# Design review: a minibinder against Aquimarina Hcp

Target, the type VI secretion system needle protein Hcp from Aquimarina: MSFLSKLEIDGHTFILDRCTSAIDQNSDYNGRPNSAPIAGKFTIALRYEKKADLFAEWAVSSTLTKNGKIIFYNNDSMSTLQSMEFKDAYCLHYAQDYDGNSNKPMTIQMVISAKDIKVGVVEYNNNWPTKQ

Starting design, a 68-residue minibinder: SPASSIREFYLERRMYALASIFNAGNYELFSRVREIFRRQLDEEDVDEAFRERMRRKLAELEAELAAQ

Here is the predicted structure of the unmutated complex.
């Protein structure tokens, strides 16, 4: 049994099969934190559908950013356990996976990196003068 | 340069994304998104040996597509 989670993006809603998120600090060579917390990376998996082609277009672009919201529900699937809003995010990894020898549906795995993230009422912003 | 290495790293990840789309049989999507990738590969400041390696990988997928 798993909790329901959804991604809302570009006016679409996708049910997520997996979602792992983290808020980390970068460290210098010596392992010290060297910045405010970096807006988190989200590792997500979802089942392919035609409207999910937007993710492929997003992933292959070096400049396209998107805003979105990930909602984690309580086990009753009616109330929100936690939500994560992200802004100015890049899609850093995209893989479409299909195994014609299995009963599993075609899936998409992604890594998303957001500049700004809000977890519940707490905001995390990448405010240091970092130039990519 | 460090900036060039980062650009090359992400271009390889995008090449991987293209290959995954192709290997899943989604040829319509592959045909559309490869043009986005090709423009970036041609325009970004990367090592020329790297650029040619990526061009060769893309050409291999395009040859396979044509054989479909």
């Amino acid at each position: 049994m798993s909790f329901l989670s959804k991604l809302e993006i570009d006016g679409h809603t996708f049910i997520l099969d997996r979602c792992t998120s983290a808020i980390d600090q970068n460290s210098d060579y010596n392992g010290r934190p060297n910045s405010a917390p970096i807006a988190g990376k989200f590792t997500i998996a979802l089942r392919y559908e035609k409207k999910a082609d937007l993710f492929a277009e997003w992933a292959v672009s070096s400049t396209l950013t998107k805003n979105g919201k990930i909602i984690f529900y309580n086990n009753d699937s009616m109330s929100t356990l936690q939500s994560m809003e992200f802004k100015d995010a890049y899609c850093l990894h995209y893989a479409q996976d299909y195994d014609g020898n299995s009963n599993k549906p075609m899936t998409i795995q992604m890594v998303i990196s957001a500049k700004d993230i809000k977890v519940g009422v707490v905001e995390y912003n990448n405010n240091w003068p970092t130039k990519q | 340069s460090p900036a060039s290495s980062i650009r090359e790293f992400y271009l390889e990840r995008r090449m991987y994304a293209l290959a995954s789309i192709f290997n899943a049989g989604n040829y319509e999507l592959f045909s559309r998104v490869r043009e986005i990738f090709r423009r970036q590969l041609d325009e970004e400041d990367v090592d020329e040996a790297f650029r040619e390696r990526m061009r060769r990988k893309l050409a291999e997928l395009e040859a396979e597509l044509a054989a479909q």

All structures and binding effects described here were computed, not measured.

## The site

The binder's first helix lay along a target strand running from Leu92 to Gln96. Its second helix covered a target helix bearing charged Lys50, Asp53 and Glu57 and nonpolar Ala56 and Val60, and reached the adjoining loop at Ser61 and Ser62.

Each mutant was built on the current lead, initially the starting design, and compared with it. All substitutions were in the binder.

## The periphery and the Val60 patch

When Ile6 to Arg was introduced, the predicted complex was about as tight as before. Neither side chain at this early position in the first helix kept a steady contact with the target, and the substitution was not retained.

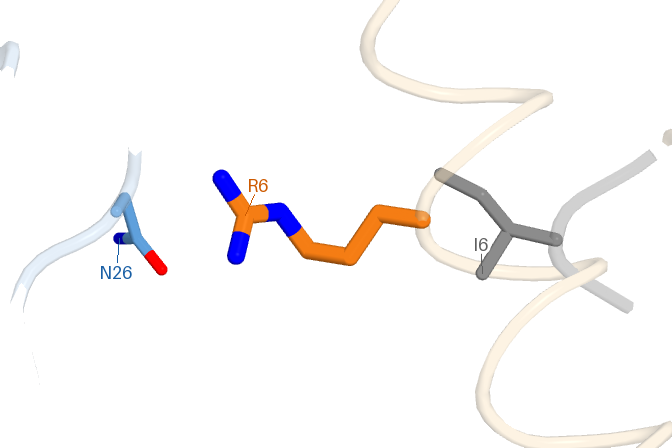
Binder Ile6 to Arg, with the old side chain in gray, the new one in orange and target Asn26 in blue. Throughout, dashed lines are the polar contacts of just the one model drawn; the text goes by what most predictions agree on, which may be fewer bonds.

Per the model, Ile36 to Arg probably did little to affinity. On the second helix, isoleucine had rested against target Val60, and arginine touched both Val60 and Ser61. Its aliphatic stem may have stood in for the nonpolar side chain. Ile36 stayed.

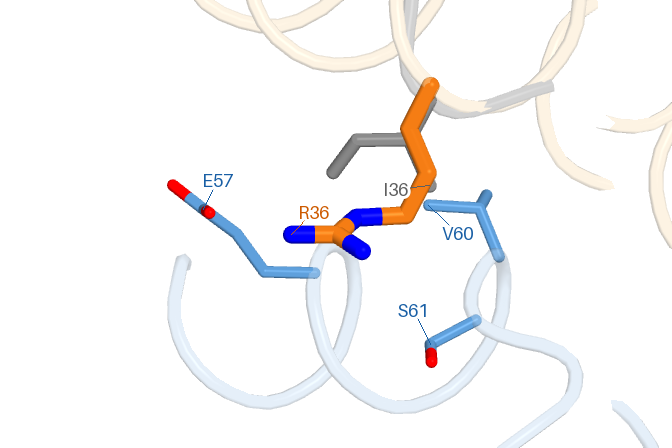
Binder Ile36 to Arg, with target Glu57, Val60 and Ser61.

## The first helix, Tyr94 and the Ser62 loop

The Ile21 to Gln mutant had far lower predicted affinity than the current lead. Ile21 had packed against target Tyr94, and the mutant could not be placed on the target with confidence. A polar amide probably suited this aromatic surface poorly, since burying it costs hydrogen bonds to water.

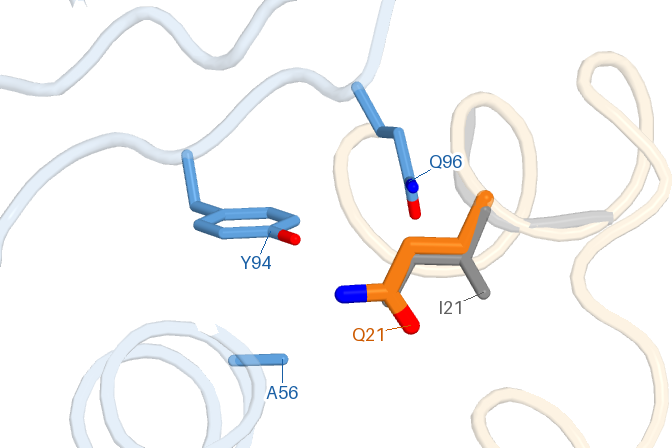
Binder Ile21 to Gln, overlaid on the lead's pose, with target Ala56, Tyr94 and Gln96.

With Arg14 to Val installed, the design was expected to be an inferior binder. Arginine had touched target Val60 and Ser62, whereas valine reached only Val60. Binder Tyr10 gained hydrogen bonds to the backbone of target Ser61 and Ser62, but Arg13 lost its hydrogen bond to target His93, and Val33 its contact with target Ala56. The gains apparently did not cover the losses.

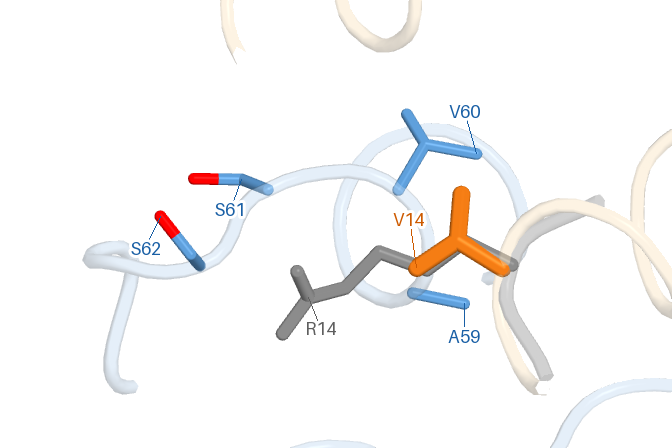
Binder Arg14 to Val, with target Ala59, Val60, Ser61 and Ser62.

When Ala17 to Leu was introduced, the modelled complex was far weaker. Alanine's methyl group had sat against target Tyr94, and leucine gave no reliable binding arrangement. The space between helix and target was probably too shallow for it.

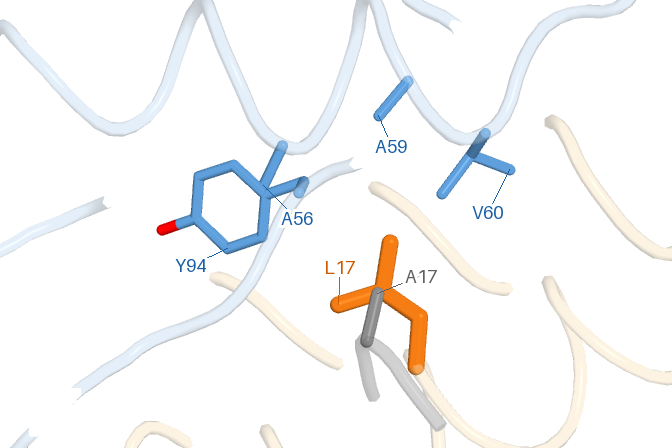
Binder Ala17 to Leu, with target Ala56, Ala59, Val60 and Tyr94.

Per the model, Arg14 to Val together with Ser20 to Leu probably lowered affinity sharply. No convincing complex emerged. Arg14 had touched target Val60 and Ser62, while Ser20 had fitted against Ala95 and Gln96, hydrogen bonding to the latter's backbone. Valine alone had done less harm, suggesting that losing the small hydroxyl side chain added to the damage.

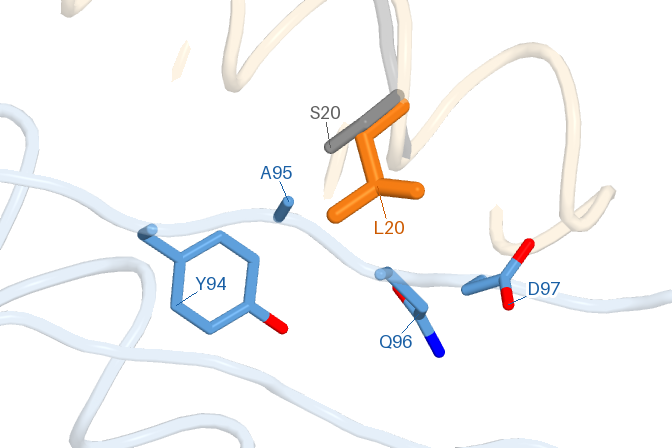
Binder Ser20 to Leu, overlaid on the lead's pose, with target Tyr94, Ala95, Gln96 and Asp97.

The Arg14 to Lys mutant showed increased predicted affinity and became the current lead. Lysine preserved the packing against target Val60 and Ser62 and added hydrogen bonds to the backbone of Ala59 and Ser61. Its compact ammonium group probably reached the carbonyls at the end of the target helix more easily than arginine's broad guanidinium.

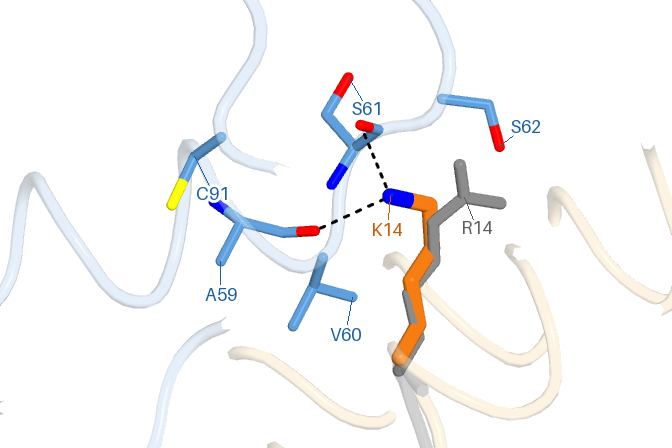
Binder Arg14 to Lys, with target Ala59 through Ser62 and Cys91.

With Ala17 to Val installed, the design was predicted to be a far poorer binder. Valine kept the contact with target Tyr94 and added Val60, but binder Arg13 lost its hydrogen bond to target His93, Tyr16 its packing there, and Ser20 its packing against target Ala95. Even this modest extra bulk seemed to lever the helix away from the strand.

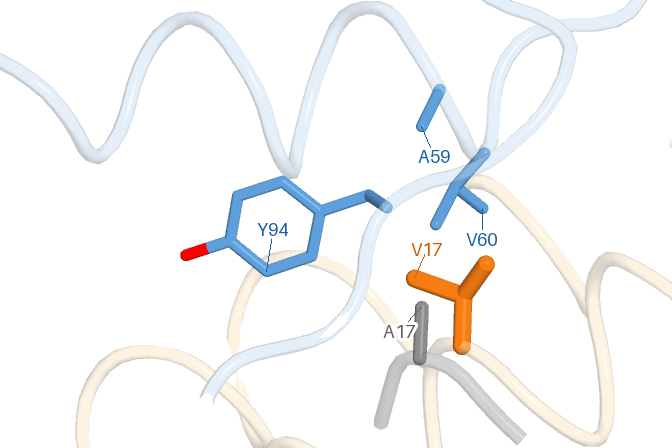
Binder Ala17 to Val, with target Ala59, Val60 and Tyr94.

When Lys14 to Ser was introduced, computed binding was essentially unchanged, and lysine stayed. Serine gave up target Ser61 and Ser62 but still touched Val60, and it hydrogen bonded to the backbone of Ala59 and Val60. Backbone bonding, shared by lysine and serine but absent with arginine and valine, appeared to matter more than charge.

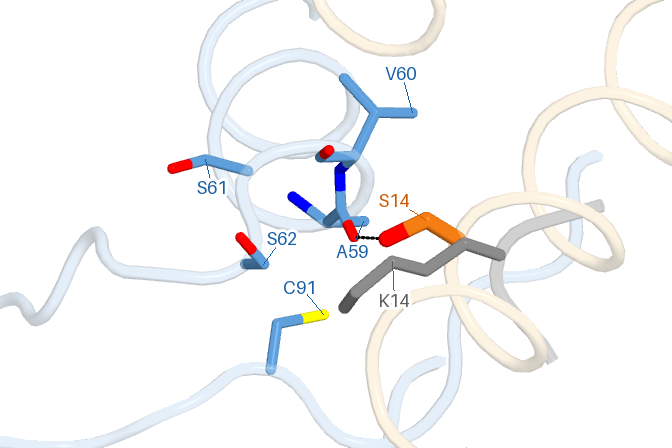
Binder Lys14 to Ser, with target Ala59 through Ser62 and Cys91.

## The ends of the first helix and the face of the second

Per the model, Ala24 to Gly probably caused a large loss of affinity. Alanine, at the end of the first helix, had leaned on target Gln96, and the mutant had no dependable placement. Glycine removed that methyl group and may also have loosened the helix.

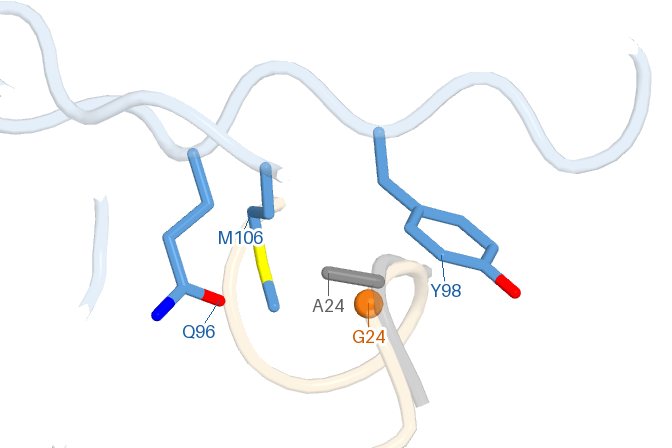
Binder Ala24 to Gly, with target Gln96, Tyr98 and Met106.

The mutant combining Tyr10 to Leu and Val33 to Ile fell far below the current lead in predicted affinity. Tyr10 had only grazed target Leu92, while Val33 had sat against Ala56 and Glu57. The mutant's position on the target was uncertain. Crowding by isoleucine was plausible, but neither substitution was tested alone.

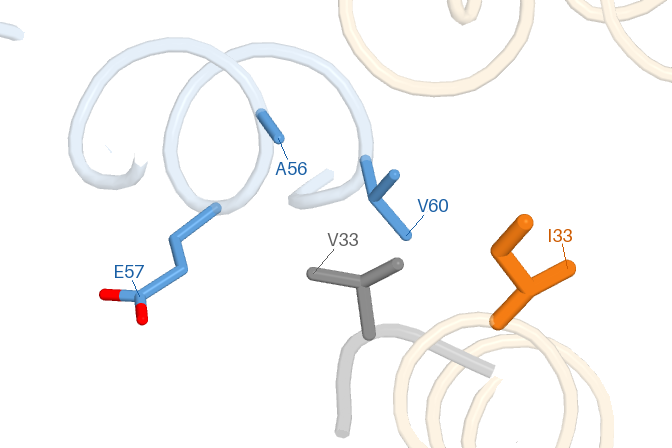
Binder Val33 to Ile, overlaid on the lead's pose, with target Ala56, Glu57 and Val60.

With Ile6 to Arg installed, this time alongside Lys14, the design was expected to be a superior binder and became the current lead. Again neither residue held a steady contact with the target, so the contacts explained neither the gain nor its absence earlier.

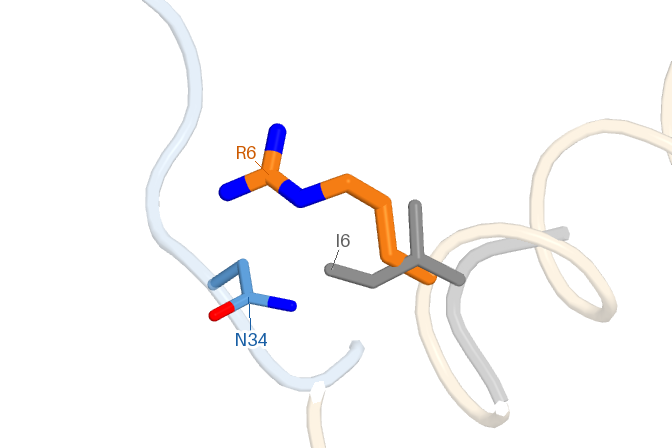
Binder Ile6 to Arg, with target Asn34.

When Ala17 to Val and Leu29 to Arg were introduced together, the predicted complex was far weaker and had no well-defined geometry. Ala17 had met target Tyr94, and Leu29, on the second helix, had covered Asp53 and Ala56. Valine had already been very damaging alone, so the result showed only that arginine did not rescue it, despite the nearby acid.

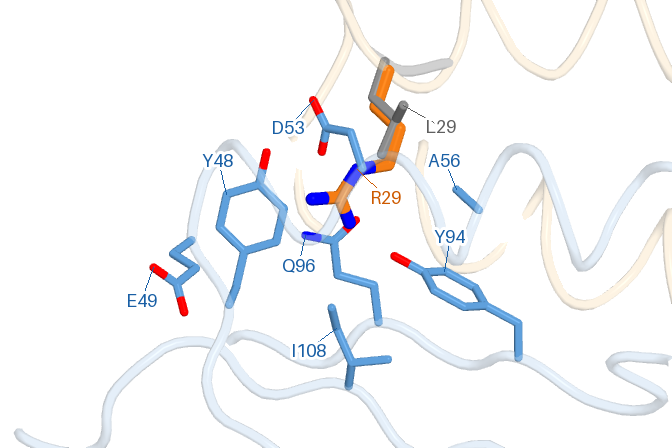
Binder Leu29 to Arg, overlaid on the lead's pose, with target residues including Tyr48, Asp53, Ala56 and Tyr94.

Per the model, Ala24 to Leu with Gln40 to Met probably reduced affinity greatly. No trustworthy pose remained. Ala24 had touched target Gln96, while Gln40 had lain against Ser61 and Ser62, hydrogen bonding to the backbone of Val60 and Ser62 and to the Ser62 side chain. Methionine could not replace those bonds and leucine may have been too large, but the effects were not separated.

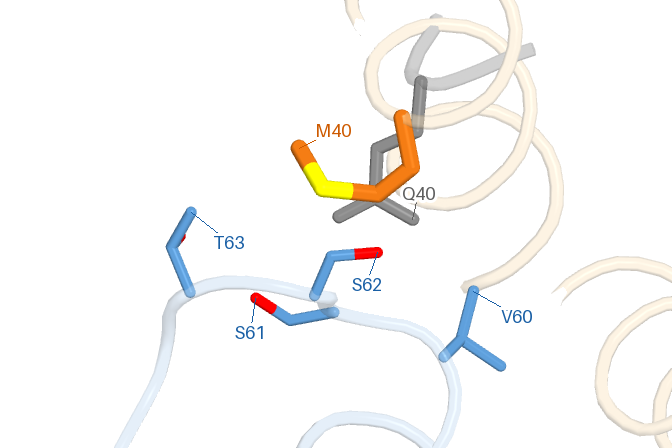
Binder Gln40 to Met, with target Val60, Ser61, Ser62 and Thr63.

## The strand from His93 to Gln96

The mutant carrying Tyr16 to Glu and Ala49 to Gly had higher predicted affinity and became the current lead. Tyr16 had rested on target His93, whereas glutamate made no lasting contact, and binder Arg13 also let go of His93. Position 49, in the third helix, had no steady target contact before or after. The contacts did not explain the gain, and neither substitution could be credited alone.

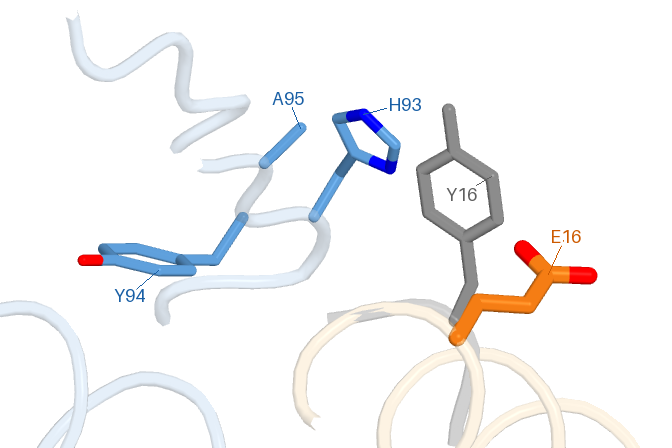
Binder Tyr16 to Glu, with target His93, Tyr94 and Ala95.

With Ala24 to Val and Glu28 to Gln installed, the design was modelled as a roughly equivalent binder and was not carried forward. Valine extended the packing from target Gln96 to Asp97, Tyr98 and Met106. On the second helix, glutamine only brushed target Lys50, where glutamate had formed a salt bridge. A gain and a loss may have cancelled, or both may have been minor.

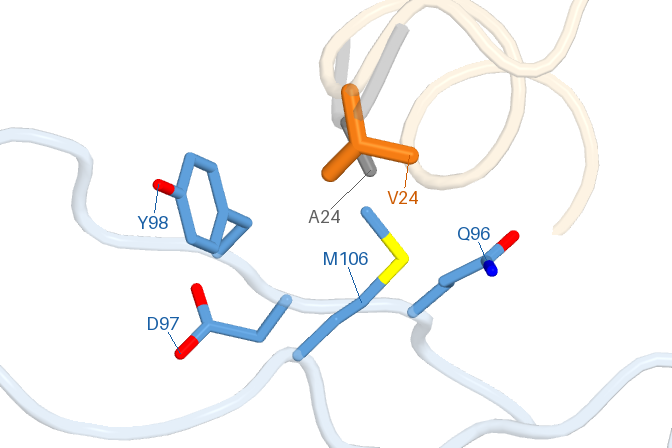
Binder Ala24 to Val, with target Gln96, Asp97, Tyr98 and Met106.

When Ile21 to Phe was introduced, the computed complex was far weaker. Isoleucine's fit against target Tyr94 gave way to an unresolved binding mode. The rigid ring was probably too bulky, and together with the glutamine result this suggested a need for both nonpolar character and a matching shape.

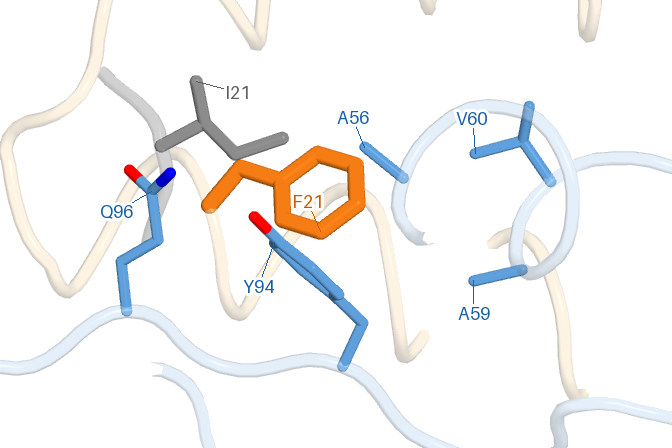
Binder Ile21 to Phe, with target Ala56, Ala59, Val60, Tyr94 and Gln96.

## The target helix around Asp53

Per the model, Leu29 to His probably lowered affinity severely. Leucine had lain over target Asp53 and Ala56, and the mutant found no credible seat on the target. A flat, polar imidazole was likely a poor replacement for that aliphatic packing.

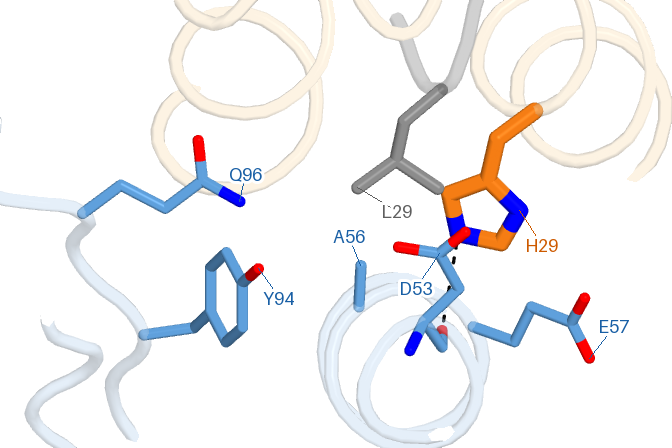
Binder Leu29 to His, with target Asp53, Ala56, Glu57, Tyr94 and Gln96.

The Arg32 to Glu mutant had far lower predicted affinity than the current lead. Arginine had formed salt bridges with target Asp53 and Glu57, despite the like charge of nearby Lys50. The mutant could not be positioned reliably, probably because reversing the charge turned attraction to those acids into repulsion.

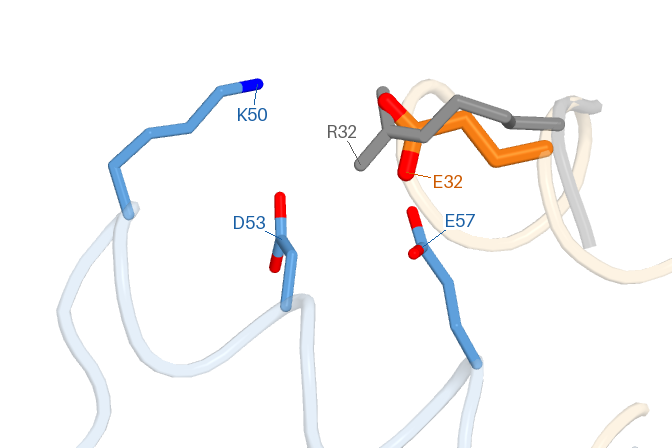
Binder Arg32 to Glu, overlaid on the lead's pose, with target Lys50, Asp53 and Glu57.

## The whole interface

The best design carried Ile6 to Arg, Arg14 to Lys, Tyr16 to Glu and Ala49 to Gly. It was predicted to bind far better than the starting design, with a confidently modelled interface.

Final sequence: SPASSRREFYLERKMEALASIFNAGNYELFSRVREIFRRQLDEEDVDEGFRERMRRKLAELEAELAAQ

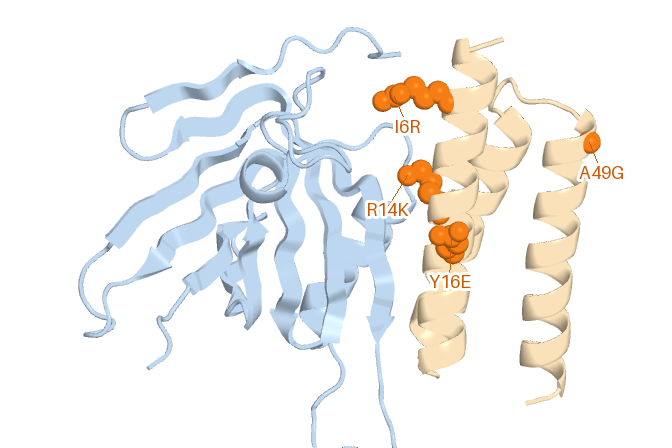
The final complex, with the target in pale blue, the binder in pale orange and side chains that differ from the start as orange spheres.

Along the target strand, the predictions favored a close fit: small Ala17 and aliphatic Ile21 against Tyr94, and probably Ser20 bonded to the Gln96 backbone. Binder position 24 suited alanine, with valine tolerated alongside Gln28. Contact with target His93 appeared dispensable.

On the target helix, they favored nonpolar Leu29 over Ala56 and positive Arg32 facing Asp53 and Glu57. Where that helix ended, they preferred lysine or serine at binder position 14, donating hydrogen bonds to the target backbone. Binder Val33 and Gln40 also seemed worth keeping, though the evidence came only from paired substitutions. Positions without steady contacts were worth varying, since they supplied some of the predicted gains.

The changes to avoid in the binder, as modelled, were extra bulk at 17, a polar or aromatic residue at 21, glycine at 24, histidine at 29 and negative charge at 32.